A minibinder on the surface of a Ralstonia DUF1566 protein

The surface this binder covers has several textures: a small sheet with an available strand edge, a helical stretch rich in hydrophobic side chains, and loops with scattered charges. It belongs to a DUF1566 domain-containing protein from Ralstonia. Against it lies a 79-residue minibinder made of a short strand and three helices.

The target sequence: MTRIENEIEEDGSVVAFEVAGARVTLSTESIKANWLKNLTAKPEPVPGIPGLFLAYGEHYAGVILGKDGAPNYHLILLPGDENEITWDKAKEWAASINGELPTRREQALLYANLPEQFEKTWYWSSEQSASYSFCAWCQHFSGGLQLNYRKNYELRARAVRRLTF

The starting binder: NHINDKQLYQYLHKIIQGGQLEAALKLVKQIIKALKKKRKQARKKGFKKKAKAAQQFIKMFKKLKKKVKERIAERKAAQ

This is the structural model for those sequences.
């Protein structure tokens, strides 16, 4: 026990502690350099689009045209991503960062304007399959292909927010 | 409850960007207190690398605390 415990504690790459009823584990390699800048950055205006501001790590994806009386809106890609997550958990995760999974139309725009922000693999959309209730739509970001995957598969996820105008 | 660094970052980002600056300040103060306790324990056990890591995080969260306090003061001055 003491030898294994000493090796883990002496590693120095991870610090674990208790706060607010949770055990928190911090890695010195993964987050140290960017936290202060990212968390304290003021929103930045988007050039050429008056009144639109992006928080640090957000990317402007473009305009989605409203349909059937719905307003047009700006689509904004949120920071953060999940690399192995089921569809239902992906929806919960997106909500936890004040966003939503993108629709298929939104994924098409993301592929067209922000392909570099995605790994070349499958990402969940917000849309359940109309034909197969146990499936949801997803998009592959190497070429924009969209198809259905079973909801219990673990795919990647990113989240968006919308600003009507 | 087990929270990794990515989840803690995302939560802090959410509450700071959402304007919950007092909640962020309270949490950051608690994190600093917990890290100081961990650093003390590591120093007593001779775990130099762990104590150094804890100190690095303490420095970072103290700078974050200072920035959050500045944001609160700026908000009050603008009211």
């Amino acid at each position: 026990m003491t030898r294994i415990e000493n090796e883990i504690e002496e590693d120095g790459s991870v610090v674990a502690f208790e706060v607010a009823g949770a055990r928190v584990t911090l890695s010195t390699e993964s987050i140290k350099a960017n936290w202060l800048k990212n968390l304290t950055a003021k929103p930045e205006p988007v050039p050429g689009i008056p009144g639109l501001f992006l928080a640090y790590g957000e990317h402007y994806a473009g305009v989605i045209l409203g349909k059937d009386g719905a307003p047009n809106y700006h689509l904004i890609l949120l920071p953060g991503d999940e690399n192995e997550i089921t569809w239902d958990k992906a929806k919960e995760w997106a909500a936890s960062i004040n966003g939503e999974l993108p629709t298929r139309r939104e994924q098409a725009l993301l592929y067209a304007n922000l392909p570099e922000q995605f790994e070349k693999t499958w990402y969940w959309s917000s849309e359940q399959s109309a034909s197969y209730s146990f499936c949801a739509w997803c998009q592959h970001f190497s070429g924009g292909l969209q198809l259905n995957y079973r909801k219990n598969y673990e795919l990647r996820a990113r989240a968006v927010r919308r600003l009507t105008f | 409850n087990h929270i990794n660094d990515k989840q803690l970052y995302q939560y802090l980002h959410k509450i700071i960007q959402g304007g919950q600056l007092e909640a962020a300040l309270k949490l950051v103060k608690q994190i600093i207190k917990a890290l100081k306790k961990k650093r003390k324990q590591a120093r007593k056990k001779g775990f130099k690398k762990k104590a150094k890591a804890a100190q690095q995080f303490i420095k970072m969260f103290k700078k974050l605390k200072k920035k959050v306090k500045e944001r609160i003061a700026e908000r009050k001055a603008a009211q």

Every structure and every change in binding described here is computed; nothing is measured. Each round makes substitutions in the best binder so far, the template, and is judged against it.

We begin with H13Y, in the binder's first helix, and get a better predicted binder. Histidine touches only the target's Leu39. Tyrosine keeps that contact, reaches target Pro79 and hydrogen bonds to the backbone of target Tyr56. A longer aromatic side chain with a polar tip seems suited to bridging these loops. This design becomes the template.

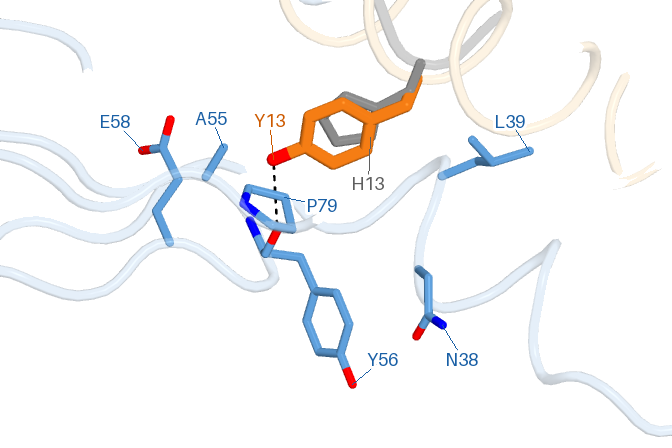
H13Y near target Leu39, Tyr56 and Pro79, with the old side chain gray, the new one orange and target residues blue. The close-ups each come from a single predicted structure, whose polar contacts are dashed; a bond that most other predictions lack is treated as absent in the text.

Round two combines H2N, Y9K and A34G, and is predicted to bind better. In the first helix, Tyr9 lies against target Trp35, Asn38 and Leu39. Lysine gives up Asn38 but hydrogen bonds to the backbone of Trp35, while its hydrocarbon stem can still cover the hydrophobic pair. The binder's Asn2 and Gly34 only graze the target, where their predecessors rest on its Arg23 and Phe17. This round cannot apportion the credit, and all three go forward.

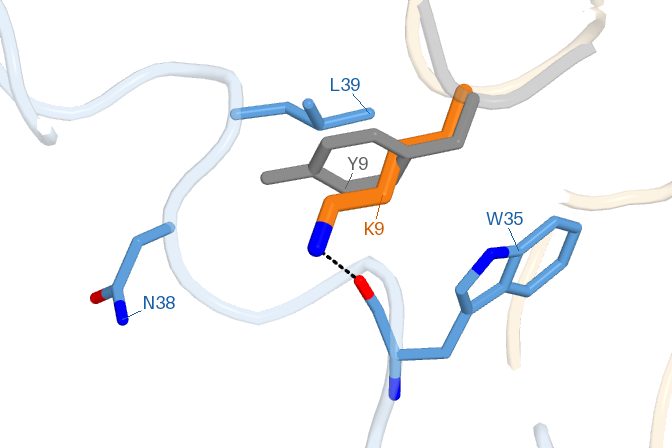
Y9K beside target Trp35, Asn38 and Leu39.

Next come Y13M, K14R and E74Q, together computed to be unfavorable. Met13 still reaches the target's Leu39 and Pro79, but lacks the hydrogen bond to its Tyr56. Arg14 trades lysine's bond to the backbone of target Ser96 for contact with Ile97. In the third helix, neutral Gln74 gives up a salt bridge to target Lys42. Any of these polar losses could matter, and the template stands.

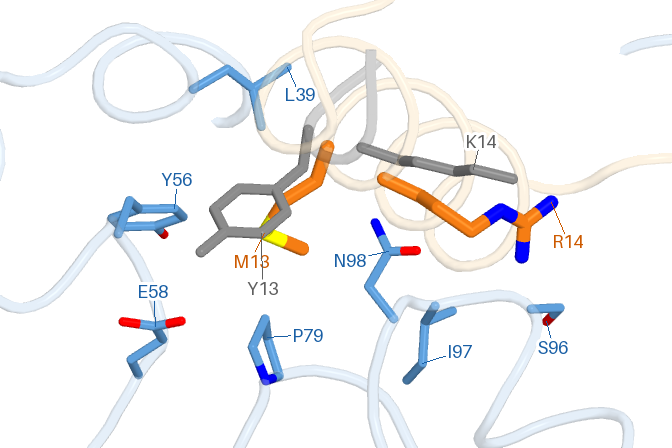
Y13M and K14R among target Leu39, Tyr56, Pro79, Ser96 and Ile97.

Y13Q, F47K and M60L make a poorer predicted binder in round four. Of tyrosine's target partners, Gln13 keeps only Leu39. In the third helix, Leu60 holds target Trp35 and Leu36 but misses Ile31 and Asn34, which the longer methionine reaches. Lys47, in a binder loop, forms a salt bridge with target Glu10, apparently too little to compensate. We keep none of them.

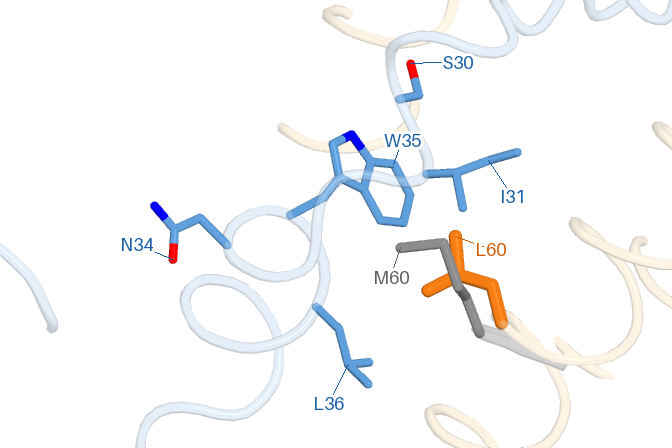
M60L facing target Ile31, Asn34, Trp35 and Leu36.

Round five tries the reversion Y13H alone, which is inferior by the score. This time histidine does hydrogen bond to target Tyr56 as well as touching Leu39, yet it falls short of Pro79. That suggests the bond is only part of tyrosine's value, with reach supplying the rest. Tyrosine stays.

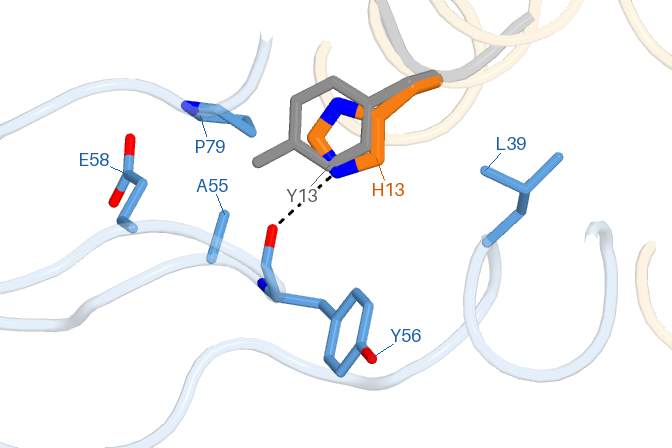
Y13H with target Leu39, Tyr56 and Pro79.

With K6I and Q30E, the design is predicted to bind worse. Lys6, early in the first helix, makes both a salt bridge and a backbone hydrogen bond with target Asp81. Isoleucine's side chain can do neither, and it finds no lasting partner. Binder position 30 only skims the target either way, so the lost charge pair is the likelier cause. The template is unchanged.

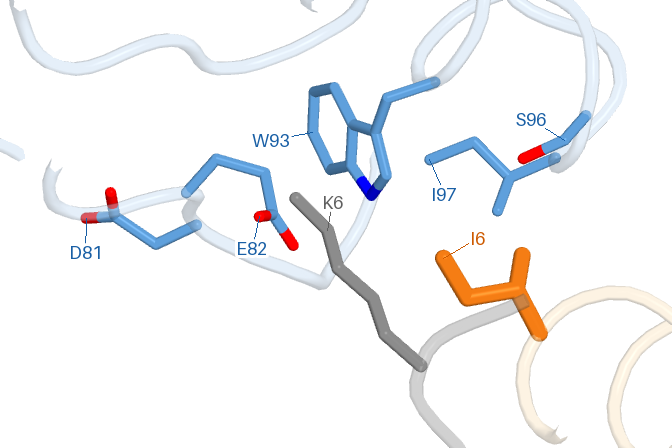
K6I near target Asp81, Glu82 and Ile97.

Round seven pairs Q10M with Y13K and is computed to be unfavorable. Gln10 rests on the target's Ile97, whereas methionine makes no stable contact. Lys13 merely brushes target Leu39, and the binder's Lys6 and Lys14 lose their hydrogen bonds too. The first helix appears to loosen along its length, and we discard both substitutions.

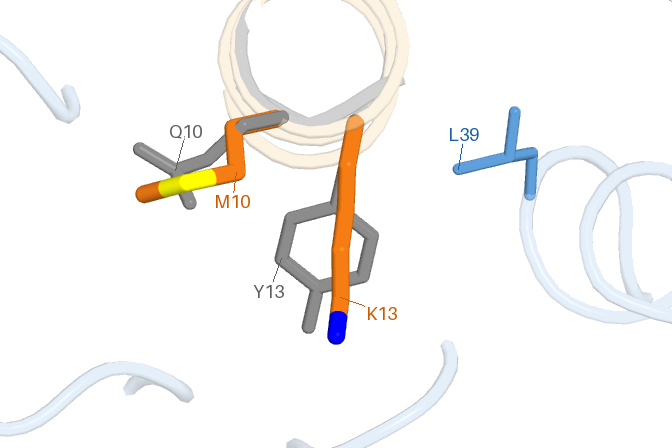
Y13K and Q10M near target Leu39, with the old binder laid onto the new pose.

Y11K and K14V, also in the first helix, give a far better predicted binder. Position 11 has no steady contact before or after. At 14, lysine's hydrogen bond to target Ser96 gives way to valine nestling against Ile97, a plausible match of compact hydrophobic groups. Elsewhere, binder Lys9 gains target Leu36, and binder Lys67 bonds to the backbone of target Lys37. These modest changes hardly explain so large a gain, and neither substitution is tested alone. Both enter the template.

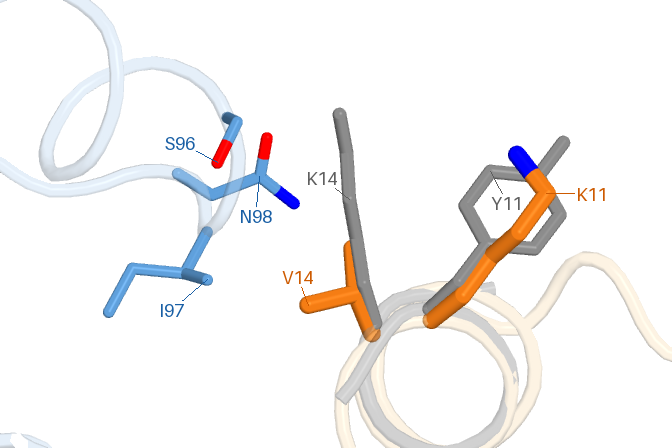
K14V and Y11K, with target Ser96, Ile97 and Asn98.

Now D5S, Q10M and Y13K: the combination is predicted to bind far worse. Asp5, at the start of the first helix, hydrogen bonds to target Ser30 and lies against Ser27 and Trp35. The shorter serine loses these, though its bonds to the target backbone survive. Met10 forfeits the hydrogen bond glutamine now makes to target Trp93, and Lys13 reaches only Leu39. The drop exceeds that of round seven, which hints that Asp5 matters, but the templates differ. Nothing is kept.

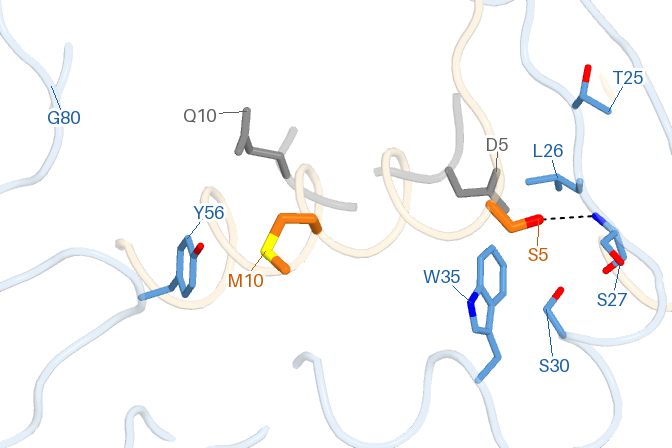
D5S and Q10M, with target Thr25, Ser27, Ser30 and Trp35.

N2H, K45A and K50L leave the score about level in round ten. His2 settles on target Arg23, and binder position 45 stays clear of the interface. In the third helix, Leu50 exchanges lysine's hydrogen bond to the backbone of target Glu9 for hydrophobic contact with Val15. The trade may simply be even, and the template remains.

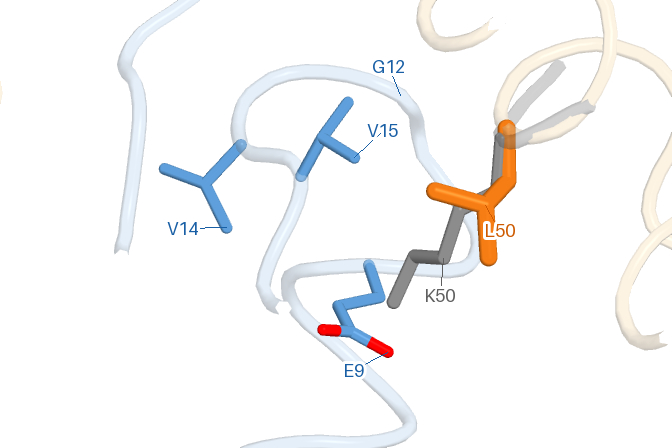
K50L near target Glu9, Val14 and Val15.

Round eleven brings K9F, Q10L and G46Y, and is inferior by the score. Phe9 touches only target Trp35, giving up lysine's backbone hydrogen bond and its contacts with Leu36 and Leu39. Leu10 spreads onto target Pro79 and Gly80 but cannot bond to Trp93, while the loop residue Tyr46 finds target Arg3. The new packing apparently fails to replace what is lost, so all three are dropped.

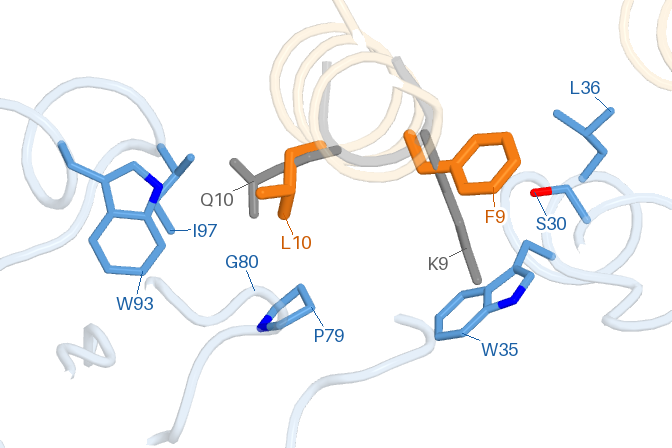
K9F and Q10L among target Trp35, Leu36, Pro79, Trp93 and Ile97.

V14Y, Q56V and M60A together are computed to be strongly unfavorable. Tyr14 keeps target Ile97 and adds a backbone hydrogen bond at Pro79, but binder Gln10 loses Ile97, perhaps through crowding. Val56 touches target Ile31 just as glutamine does. Ala60 is too short for target Trp35 and Leu36, and uncovering that hydrophobic patch is a plausible cost. We retain the template.

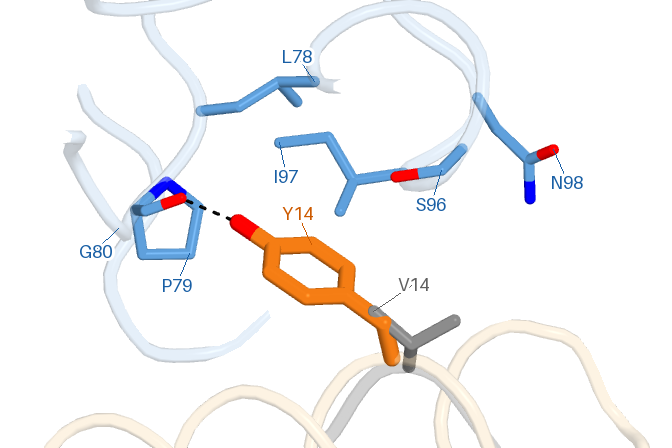
V14Y beside target Pro79, Ser96 and Ile97.

From N2L, L35M and K48Y we get a poorer predicted binder. Leu2 rests on target Arg23. Met35, in the second helix, extends beyond target Phe17 to Val15 and Leu26. Tyr48 loses a faint touch on target Glu10, and binder Lys67 loses its backbone hydrogen bond. With packing gained, the contacts offer no clear explanation. These are set aside.

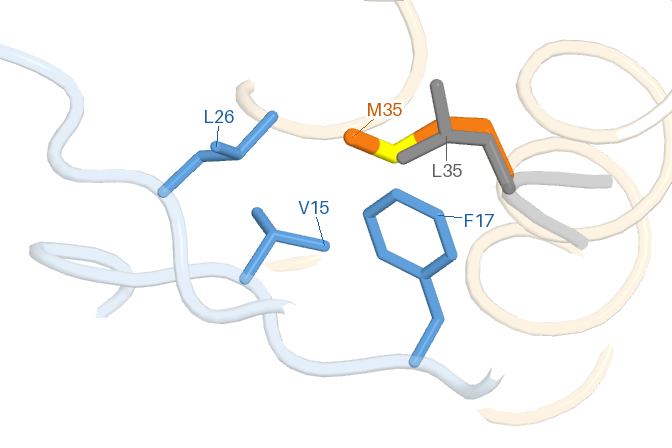
L35M against target Val15, Phe17 and Leu26.

Round fourteen tests K50R alone, and predicted binding is essentially unchanged. Arginine replaces lysine's backbone hydrogen bond with salt bridges to target Glu9 and Glu10. The charges match, but such pairs often gain little when water competes for them, which may be the case here. Lysine stays.

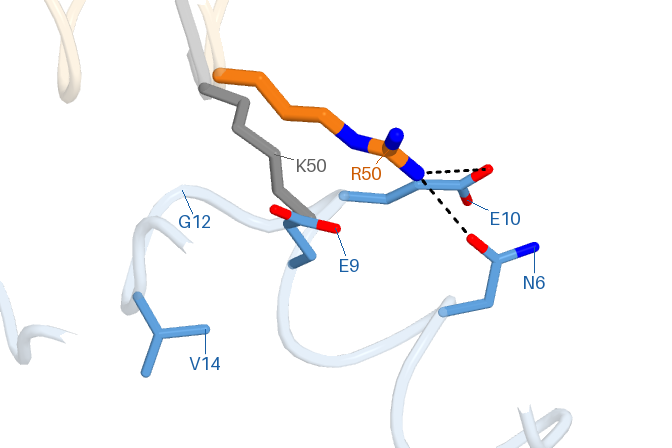
K50R near target Glu9 and Glu10.

The single reversion N2H is computed to be roughly neutral. In the binder's strand, histidine lies on target Arg23 and hydrogen bonds to Thr25, where asparagine hardly makes contact; meanwhile binder Lys9 and Lys67 each lose a contact. The template stands, and we can infer that the gain in round two probably owes more to Y9K or A34G than to H2N.

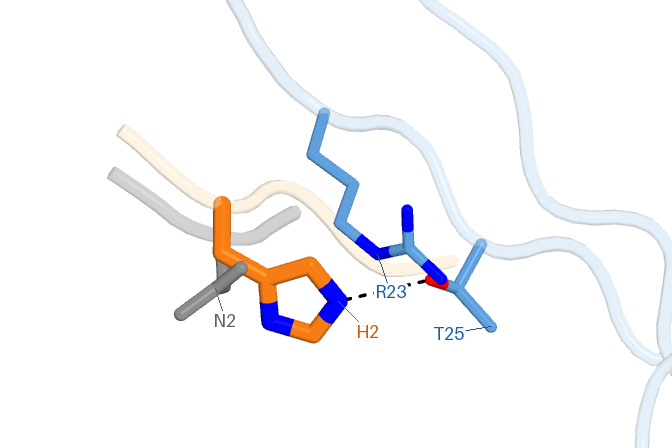
N2H beside target Arg23 and Thr25.

The best design overall is therefore the one from round eight, carrying H2N, Y9K, Y11K, H13Y, K14V and A34G. It is predicted to bind far better than the starting design, and its modelled interface is confident.

Its sequence: NNINDKQLKQKLYVIIQGGQLEAALKLVKQIIKGLKKKRKQARKKGFKKKAKAAQQFIKMFKKLKKKVKERIAERKAAQ

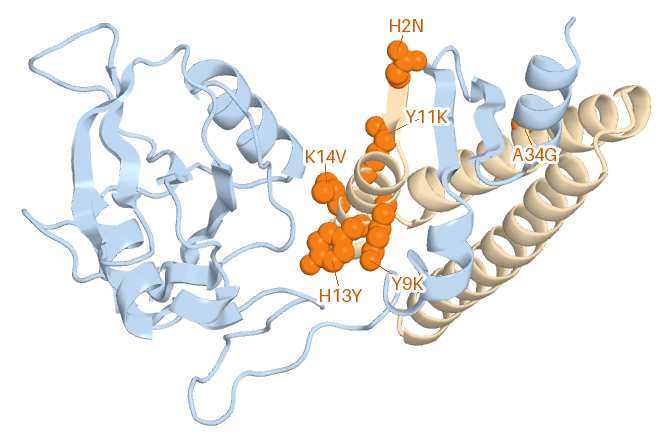
The whole final complex, with the target pale blue, the binder pale orange and side chains that differ from the start as orange spheres.

What does this target want? The predictions favor a binder whose Asn1, Ile3 and Asp5 pair through their backbone with the target's strand at Arg23 and Thr25. They favor hydrophobic cover as well: binder Ile31 and Leu35 on target Phe17, and binder Phe57, Met60, Phe61 and Leu64 over the patch formed by target Ile31, Trp35, Leu36 and Leu39.

Along the first helix, the clearest preference is tyrosine at 13, which combines reach with a hydrogen bond. With less certainty, since these are changed only in groups, the predictions favor aspartate at 5 for target Ser30, lysine at 6 for Asp81, lysine at 9 along Trp35, glutamine at 10 for Trp93, and a small hydrophobic residue at 14 against Ile97.

They argue against giving up Tyr13, putting hydrophobic residues at binder positions 6, 9 or 10, and shortening Met60. Added contacts at binder positions 2 and 50 bring no clear predicted gain.